User: How does a small helical binder cover a patch of aromatic and methionine side chains bordered by acidic residues? The target is the transcriptional regulatory protein pdtaR from Rhodoplanes serenus, and the minibinder has 63 residues.

Target: MIRLAPDRLAYPARASARLLAPDHGGGAMGTGRPHRIQIVEDDYFIGMQIEDALAAAGYEIVGIAPDRREAIALAGRTTPDLVLMDIRLARGSDGVETAIELRRRYGLRCVFVTAHADAGTRARADPAQPLGWVTKPFTPATLVGIVKAALAADDGGEDVT

Starting binder: QKLSYEESYILRDTLSGRIAIVEAELREAQEKVARSGGSAGSAADRLTVLNAKRLLAKLRAQQ

Here is the predicted structure of the unmutated complex.
Amino acid sequence: MIRLAPDRLAYPARASARLLAPDHGGGAMGTGRPHRIQIVEDDYFIGMQIEDALAAAGYEIVGIAPDRREAIALAGRTTPDLVLMDIRLARGSDGVETAIELRRRYGLRCVFVTAHADAGTRARADPAQPLGWVTKPFTPATLVGIVKAALAADDGGEDVT
Amino acid sequence: QKLSYEESYILRDTLSGRIAIVEAELREAQEKVARSGGSAGSAADRLTVLNAKRLLAKLRAQQ
Repeated sequence: MIRLAPDRLAYPARASARLLAPDHGGGAMGTGRPHRIQIVEDDYFIGMQIEDALAAAGYEIVGIAPDRREAIALAGRTTPDLVLMDIRLARGSDGVETAIELRRRYGLRCVFVTAHADAGTRARADPAQPLGWVTKPFTPATLVGIVKAALAADDGGEDVT
Repeated sequence: QKLSYEESYILRDTLSGRIAIVEAELREAQEKVARSGGSAGSAADRLTVLNAKRLLAKLRAQQ
């Protein structure tokens, strides 16, 4: 039944990263707690890949949302530090528009995860001020590296903020 | 149309459900690699196979 792509509301909240020993490194323990990541992705396999890679690096995953409505609701409930955003979402939702709204409503910034990021798409994304881009398919190391850099830039007001 | 909330919830909120999803993705990716003959155009599918195998091994270790 590989055609059954789950089309649902956000995942239930997961247990906090307290189940993972804080001596893992990674996950950036800036306040003594792991950074909290929201995933916006309607493909369950990709969502689990992101969740697995980031949880192994010590980040807390607050949930996975499949579309714009769920992504906005989940962010409001969970107040994540960063969002991983697929551009093509369920029900015709647009990840670029979703990222812009998340920034407007909550001040949240994102890393886009996408198969392609042509110049037009990147230009459309400018109002969201994304912190990075990950090309699908990706390795766990590439994903974790980009997320770590994005969180460092957002926390520290690196060169751009 | 959309899957029921309960069906979707059960599949991905259980270890066995996650394993089933990844197994299906692995099979699909392996079939794509086989159809392409393993040359041009299959690099993305080969990476998907590798990623699915890695994730599947981790999930099975949690059983």

Reply: It has to bury nonpolar surface while accommodating the charges around it. Initially, its second and third helices surround target Phe45 and Met48, while its first reaches target Tyr44. All structures and effects here are a model's predictions, unverified by experiment.

User: Explain what mutating binder Glu25 to Ala and Gln62 to Arg does to binding.

Reply: It enhances predicted binding, and both mutations are kept. Glu25 lies against target Phe45 but also near the negative charge of target Asp43. Alanine retains the ring contact in a shifted pose. Position 62 has no steady partner either way, so relief of repulsion is the likelier cause, though it is not isolated.

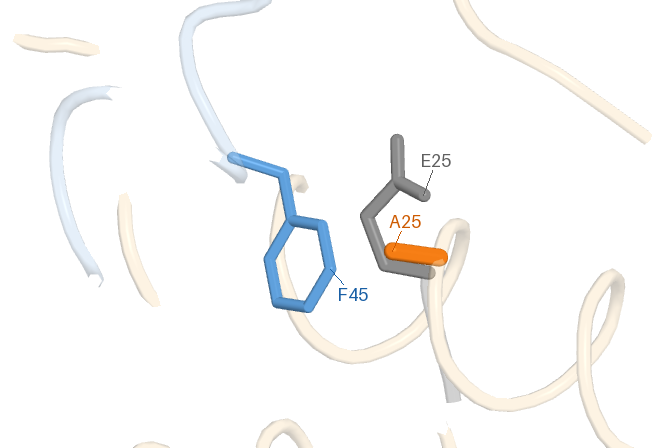
Glu25 to Ala beside target Phe45, with the old side chain gray, the new one orange and target residues blue. In every panel, a dashed line is a polar contact in that particular model; only those that persist from model to model count as bonds in the text.

User: If Val22 to Pro, Ala52 to Leu, Arg54 to Pro and Leu55 to Met were the only differences from the best design so far, would binding remain the same?

Reply: No, it is predicted to fall sharply, with no reliable bound arrangement. Binder Val22, Ala52 and Leu55 all meet target Phe45 beforehand. Prolines may distort both helices around that ring, since they cannot donate backbone hydrogen bonds.

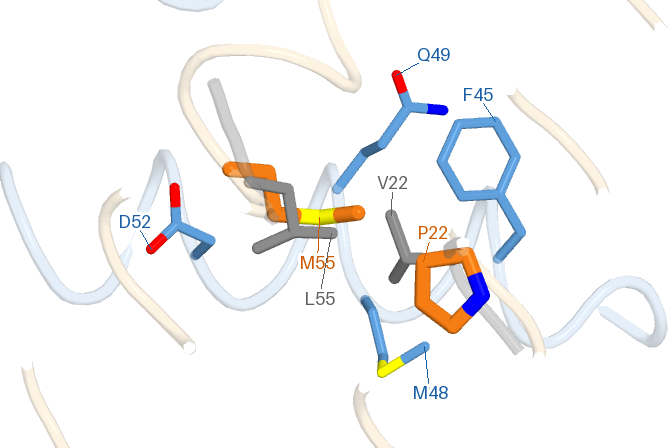
Leu55 to Met and Val22 to Pro, overlaid on the earlier pose near target Phe45, Met48, Gln49 and Asp52.

User: Is the variant with Arg12 to Tyr and Ala25 to Thr worse at binding?

Reply: No, they are comparable in the model, and neither mutation is kept. Tyrosine retains arginine's contact with target Tyr44, adds target Arg14, Met48 and Ile64, and hydrogen-bonds to target Glu51. Thr25 still meets target Phe45. As the pose shifts, binder Asn51 reaches target Gln49 but binder Thr48 leaves the Phe45 ring, so the extra contacts bring no net benefit.

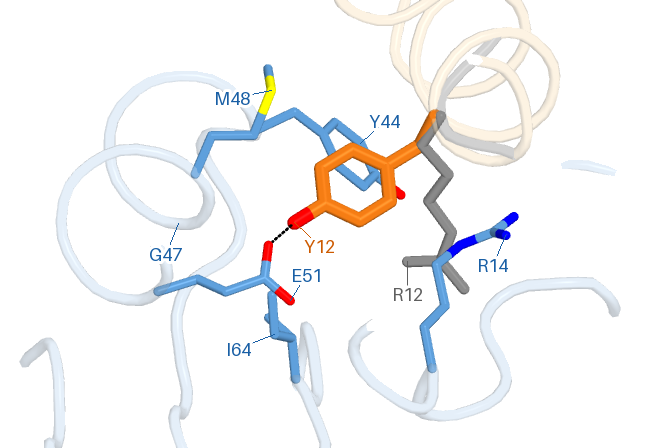
Arg12 to Tyr among target Arg14, Tyr44, Met48, Glu51 and Ile64.

User: Consider Tyr5 to Leu, Asp13 to Glu, Ile21 to Leu and Leu47 to Val. Do they raise, lower or preserve binding?

Reply: They preserve predicted binding and are not adopted. Leu5 still meets target Pro66, Val47 still meets target Pro137, and Glu13 only grazes the surface. Leu21 holds target Tyr44 and Met48 but loses Phe45. New contacts from binder Arg12 and Arg18 in the shifted pose may compensate.

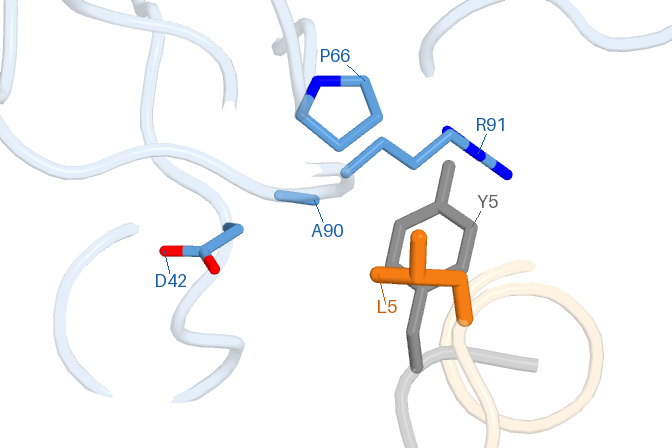
Tyr5 to Leu near target Asp42, Pro66, Ala90 and Arg91.

User: What do Arg18 to Gln, Ala25 to Phe, Asn51 to Lys and Arg54 to Met do to binding?

Reply: They severely impair modelled binding, leaving the binder's placement uncertain. Glutamine cannot reproduce Arg18's salt bridge to target Glu51, and lysine may miss Asn51's hydrogen bond to the backbone of target Phe138. Phe25 could also crowd target Phe45.

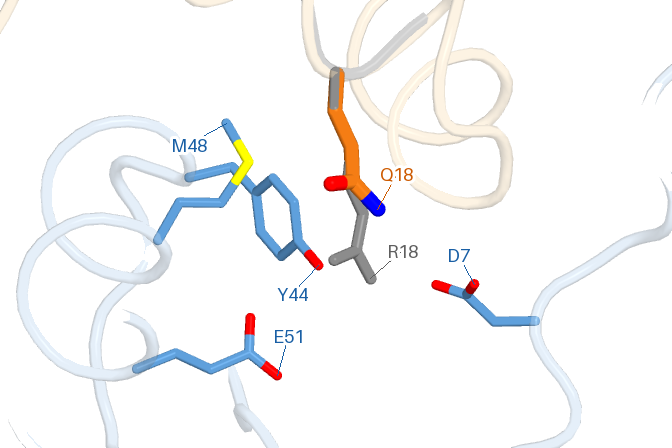
Arg18 to Gln, overlaid on the earlier pose near target Tyr44, Met48 and Glu51.

User: With Asp13 to Tyr, Val22 to Phe, Thr48 to Trp and Ala52 to Arg, would binding stay the same?

Reply: No, a large decrease is predicted, and no convincing complex emerges. Binder Val22, Thr48 and Ala52 are compact residues around target Phe45. Enlarging all three probably fills the space that ring needs.

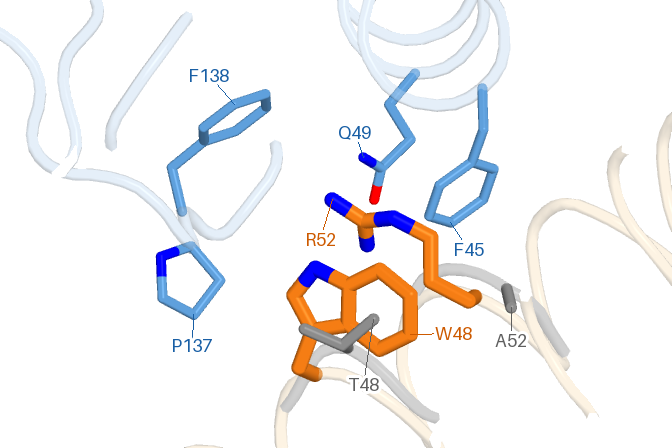
Thr48 to Trp and Ala52 to Arg, overlaid on the earlier pose near target Phe45, Gln49, Pro137 and Phe138.

User: Does the variant with Ser16 to Pro and Ala20 to Ile bind worse than the best design so far?

Reply: No, it is predicted to bind better, and both mutations carry forward. Neither position steadily touches the target before or after, but the pose moves, bringing binder Tyr9 onto target Tyr44 and binder Arg12 onto target Tyr11. The effect seems indirect, perhaps from proline stiffening the start of the second helix.

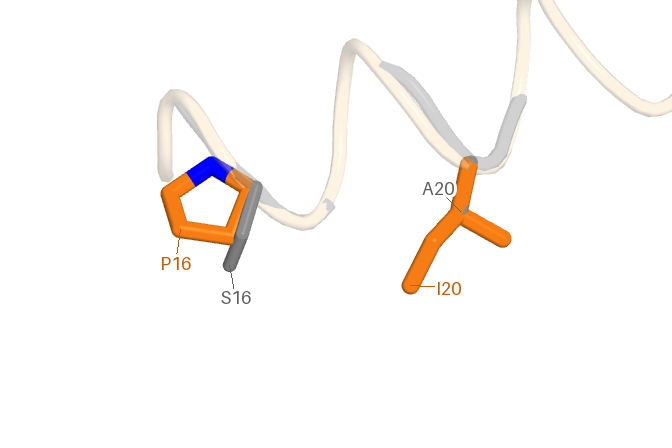
Ser16 to Pro and Ala20 to Ile, with no target residue near enough to draw.

User: Consider Asp13 to Glu with Ala25 to Ile. Does binding rise, fall or hold?

Reply: Predicted binding falls steeply, with no dependable pose. Asp13 only brushes target Pro12 and Ala15, and glutamate is tolerated there in an earlier variant. Suspicion therefore falls on Ile25, whose branched bulk may fit beside target Phe45 less easily than alanine, threonine or flexible glutamate.

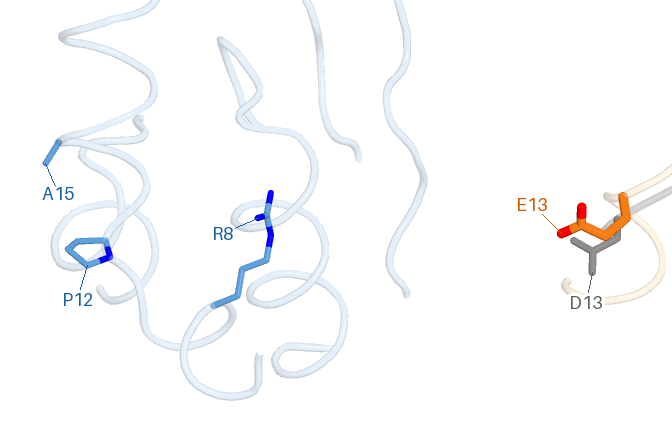
Asp13 to Glu near target Arg8, Pro12 and Ala15.

User: Explain what Gly41 to Ser and Ala43 to Pro do to binding.

Reply: They leave predicted binding about unchanged and are set aside. Both sit early in the third helix, without lasting target contacts in either form. Binder Thr48 slips off target Phe45 at little apparent cost.

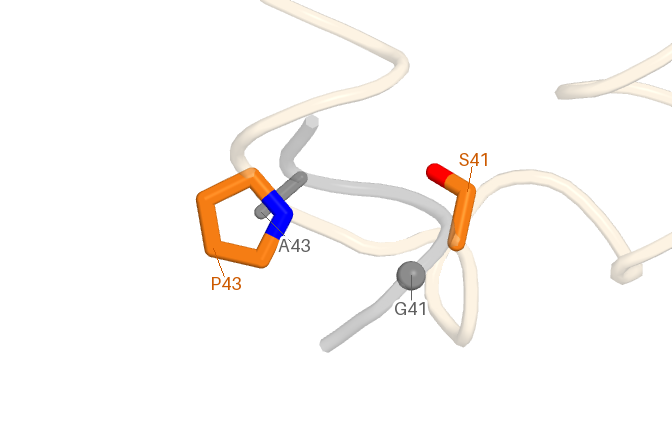
Gly41 to Ser and Ala43 to Pro, with no target residue near enough to draw.

User: If only Thr48 to Asn and Leu55 to Pro were introduced, would binding remain the same?

Reply: No, it is expected to drop greatly, and the binder has no clear placement. Thr48 touches target Phe45, while Leu55 spans target Phe45, Met48, Gln49 and Asp52. Proline likely sacrifices that coverage and bends the third helix.

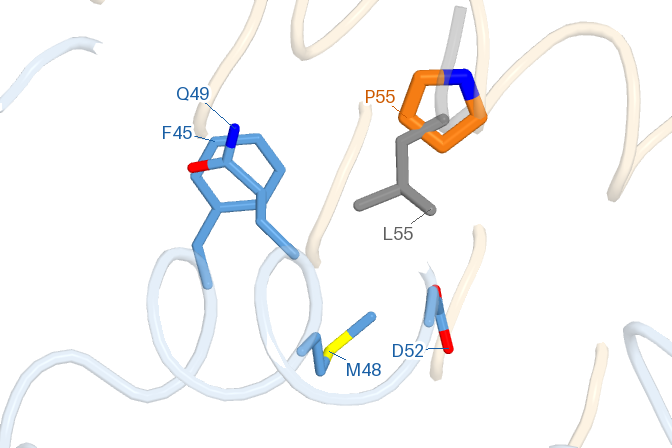
Leu55 to Pro facing target Phe45, Met48, Gln49 and Asp52.

User: Is the variant with Tyr9 to Leu, Asp13 to Phe, Leu47 to Glu and Lys58 to Ile worse?

Reply: Yes, far worse in the prediction. Leu47 covers target Pro137, Phe138 and Thr139, whereas charged glutamate only skims that stretch. Ile58 loses lysine's salt bridge to target Asp52, and binder Asn51 loses its backbone hydrogen bond. Position 9 trades target Tyr44 and a hydrogen bond to target Arg8 for target Pro66, while position 13 stays marginal. New salt bridges to target Arg91 and Glu70 do not make up the difference.

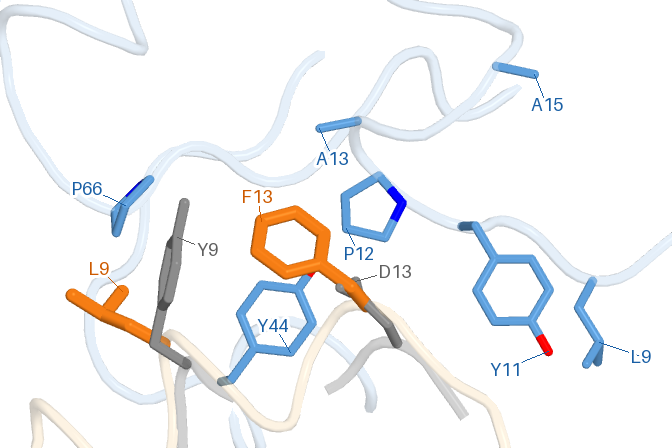
Tyr9 to Leu and Asp13 to Phe near target Tyr11, Pro12, Tyr44 and Pro66.

User: Take Arg12 to Pro, Arg18 to Gln, Ile21 to Leu and Leu47 to Asn. Do they raise, lower or preserve binding?

Reply: They greatly lower predicted binding, leaving no trustworthy pose. Leu21 is tolerated earlier, so likelier causes are losing Arg12's hydrogen bond to target Tyr44, Arg18's charge near target Glu51, or Leu47's nonpolar contact with target Pro137.

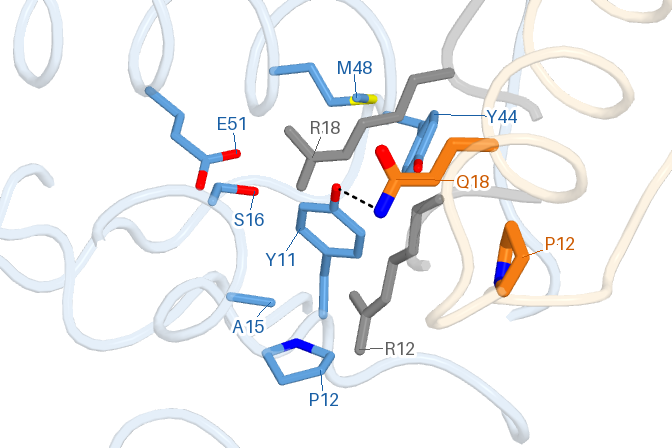
Arg18 to Gln and Arg12 to Pro near target Tyr11, Tyr44, Met48 and Glu51.

User: What do Asp13 to Val and Arg18 to Leu do to binding?

Reply: They strongly impair computed binding, and the complex becomes uncertain. Asp13 is peripheral, but Arg18 lies along target Leu19 and Met48 and pairs with target Glu51. Leucine offers only hydrocarbon, suggesting that this position needs length or positive charge.

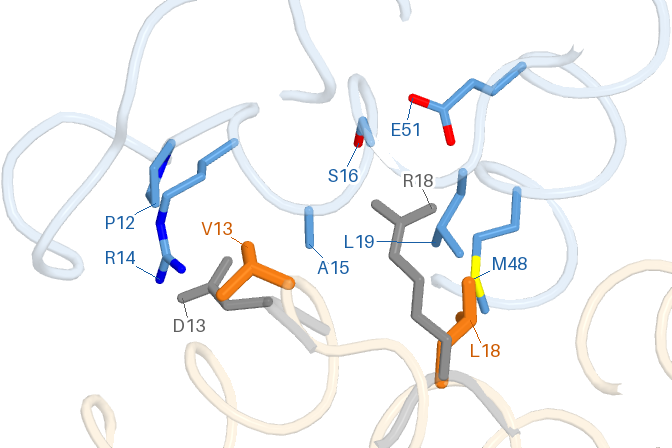
Arg18 to Leu and Asp13 to Val, overlaid on the earlier pose near target Pro12, Leu19, Met48 and Glu51.

User: Would binding stay the same with just Ile21 to Ser and Leu47 to Asn?

Reply: No, the model predicts a large loss and cannot place the binder reliably. Ile21 touches target Tyr44, Phe45 and Met48, and Leu47 covers the target's Pro137 loop. Polar replacements probably weaken both hydrophobic patches at once.

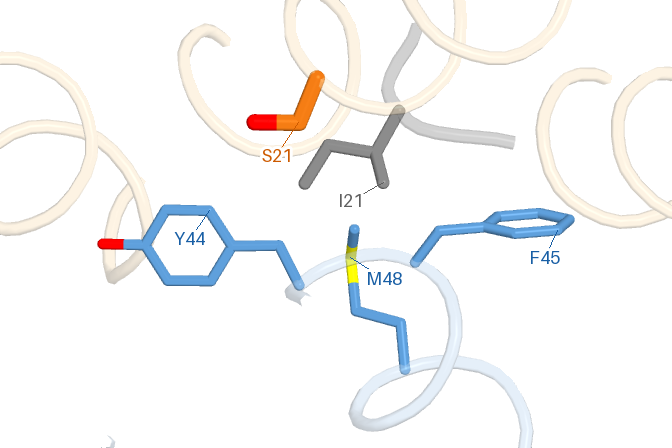
Ile21 to Ser beside target Tyr44, Phe45 and Met48.

User: Is the variant with Ile10 to Pro, Arg18 to Lys, Gly41 to Ser and Ser42 to Gly worse than the best design so far?

Reply: No, its predicted binding is better, and all four are kept. Lys18 retains the charge and the contact with target Met48, but loses target Leu19 and the Glu51 salt bridge, so that bridge appears dispensable. The other three make no steady contact before or after. In the shifted pose, binder Lys2 pairs with target Asp43 and binder Tyr5 reaches target Tyr44, while binder Arg12 leaves target Tyr11. That rearrangement may explain the gain, but no single mutation can be credited.

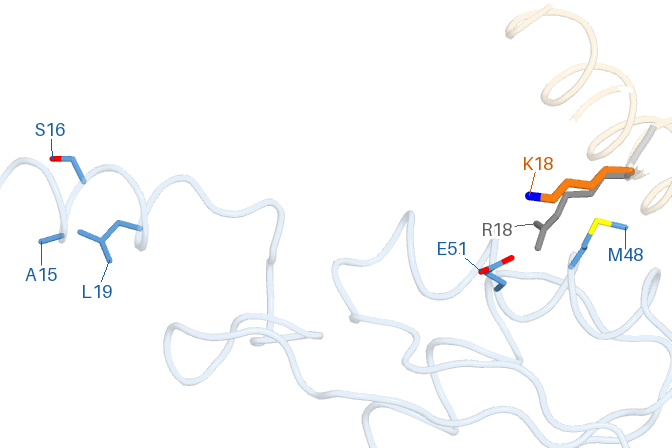
Arg18 to Lys near target Leu19, Met48 and Glu51.

User: Consider Ala44 to Lys and Leu55 to Arg. Is binding raised, lowered or preserved?

Reply: It is sharply lowered in the model, with no settled pose. Binder Ala44 rests on target Pro137, and Leu55 covers target Phe45 and Met48. Burying long, charged replacements probably costs more than nearby target Asp52 could repay.

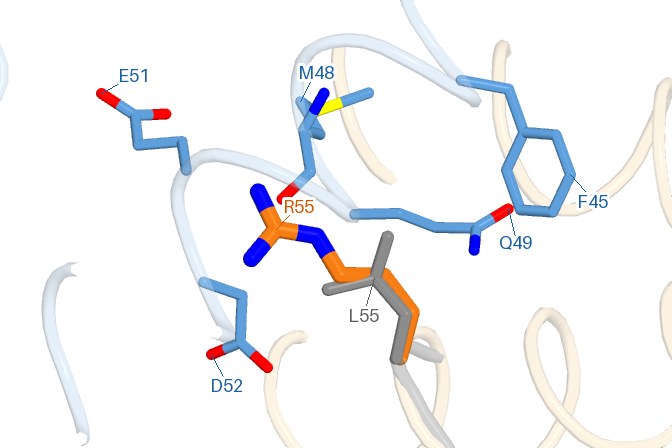
Leu55 to Arg, overlaid on the earlier pose near target Phe45, Met48 and Asp52.

User: Explain the effect of Ser8 to Leu and Ala52 to Ile.

Reply: They greatly impair predicted binding, leaving no credible docking. Ser8 grazes target Tyr44, and Ala52 sits against target Phe45. Either enlargement could crowd a ring. Every larger residue tried at binder position 52 accompanies a steep loss, though always alongside other mutations.

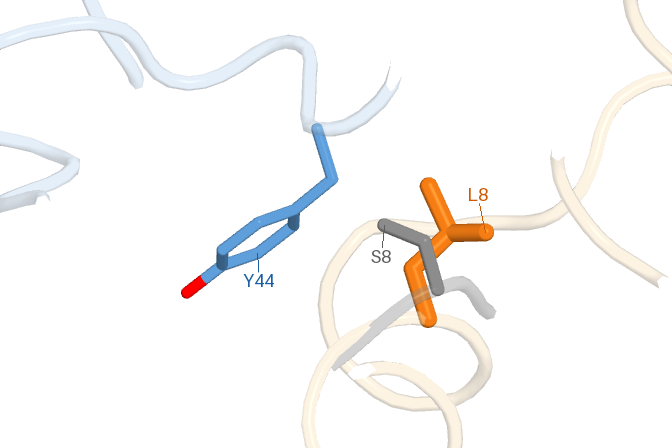
Ser8 to Leu, overlaid on the earlier pose beside target Tyr44.

User: If Tyr9 to Asp and Asn51 to Gly were the only differences, would binding remain the same?

Reply: No, it is predicted to decrease greatly. Asp9 loses tyrosine's contact with target Tyr44. Gly51 gives up the hydrogen bond to the backbone of target Phe138 and scarcely reaches target Gln49. The pose shifts, separating binder Lys2 from target Asp43, and a new hydrogen bond from binder Asp13 to target Tyr44 does not compensate.

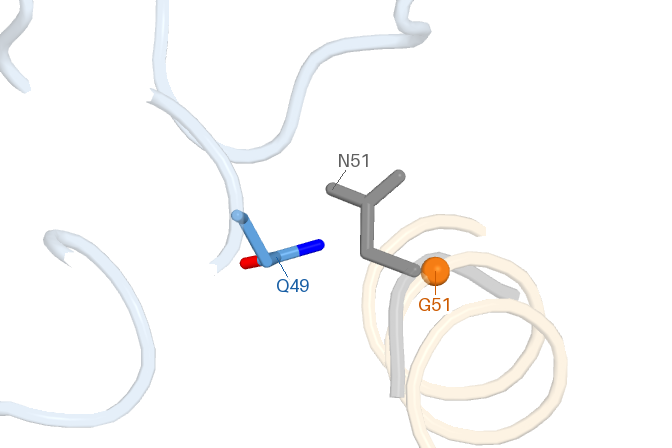
Asn51 to Gly beside target Gln49.

User: Which design is best overall?

Reply: The one combining Ile10 to Pro, Ser16 to Pro, Arg18 to Lys, Ala20 to Ile, Glu25 to Ala, Gly41 to Ser, Ser42 to Gly and Gln62 to Arg. It is predicted to bind far better than the start, with a confidently modelled interface.

Its sequence: QKLSYEESYPLRDTLPGKIIIVEAALREAQEKVARSGGSASGAADRLTVLNAKRLLAKLRARQ

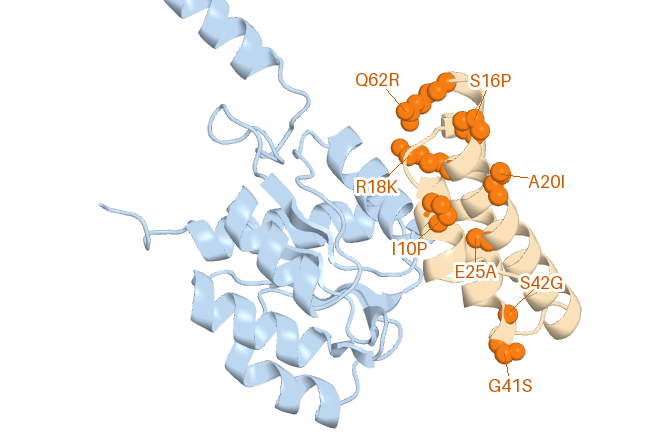
The final complex, with the target pale blue, the binder pale orange and side chains that differ from the start as orange spheres.

User: What does this target want from a binder?

Reply: The predictions favor a close-fitting, largely nonpolar cradle for target Phe45 and Met48. Binder Ile21 and Leu55 span both, while compact Val22, Ala25, Thr48 and Ala52 leave room for the ring. On one flank, binder Tyr5, Tyr9 and Arg12 gather around target Tyr44. On the other, small Ala44 and aliphatic Leu47 cover the target's Pro137 loop, where binder Asn51 supplies a hydrogen bond to the backbone.

Around the edge, they favor complementary charges: binder Lys2 with target Asp43, binder Lys58 with target Asp52, and binder Glu6 with target Arg91. Binder position 18 appears to suit a long, positive side chain.

Because the mutations come in groups, individual preferences remain inferences. The predictions argue against an acid beside target Asp43, added bulk around target Phe45, and polar replacements at binder positions 21, 47 and 55. Proline appears acceptable at binder positions 10, 16 and 43, off the interface, but is best kept out of the helical turns that grip the target.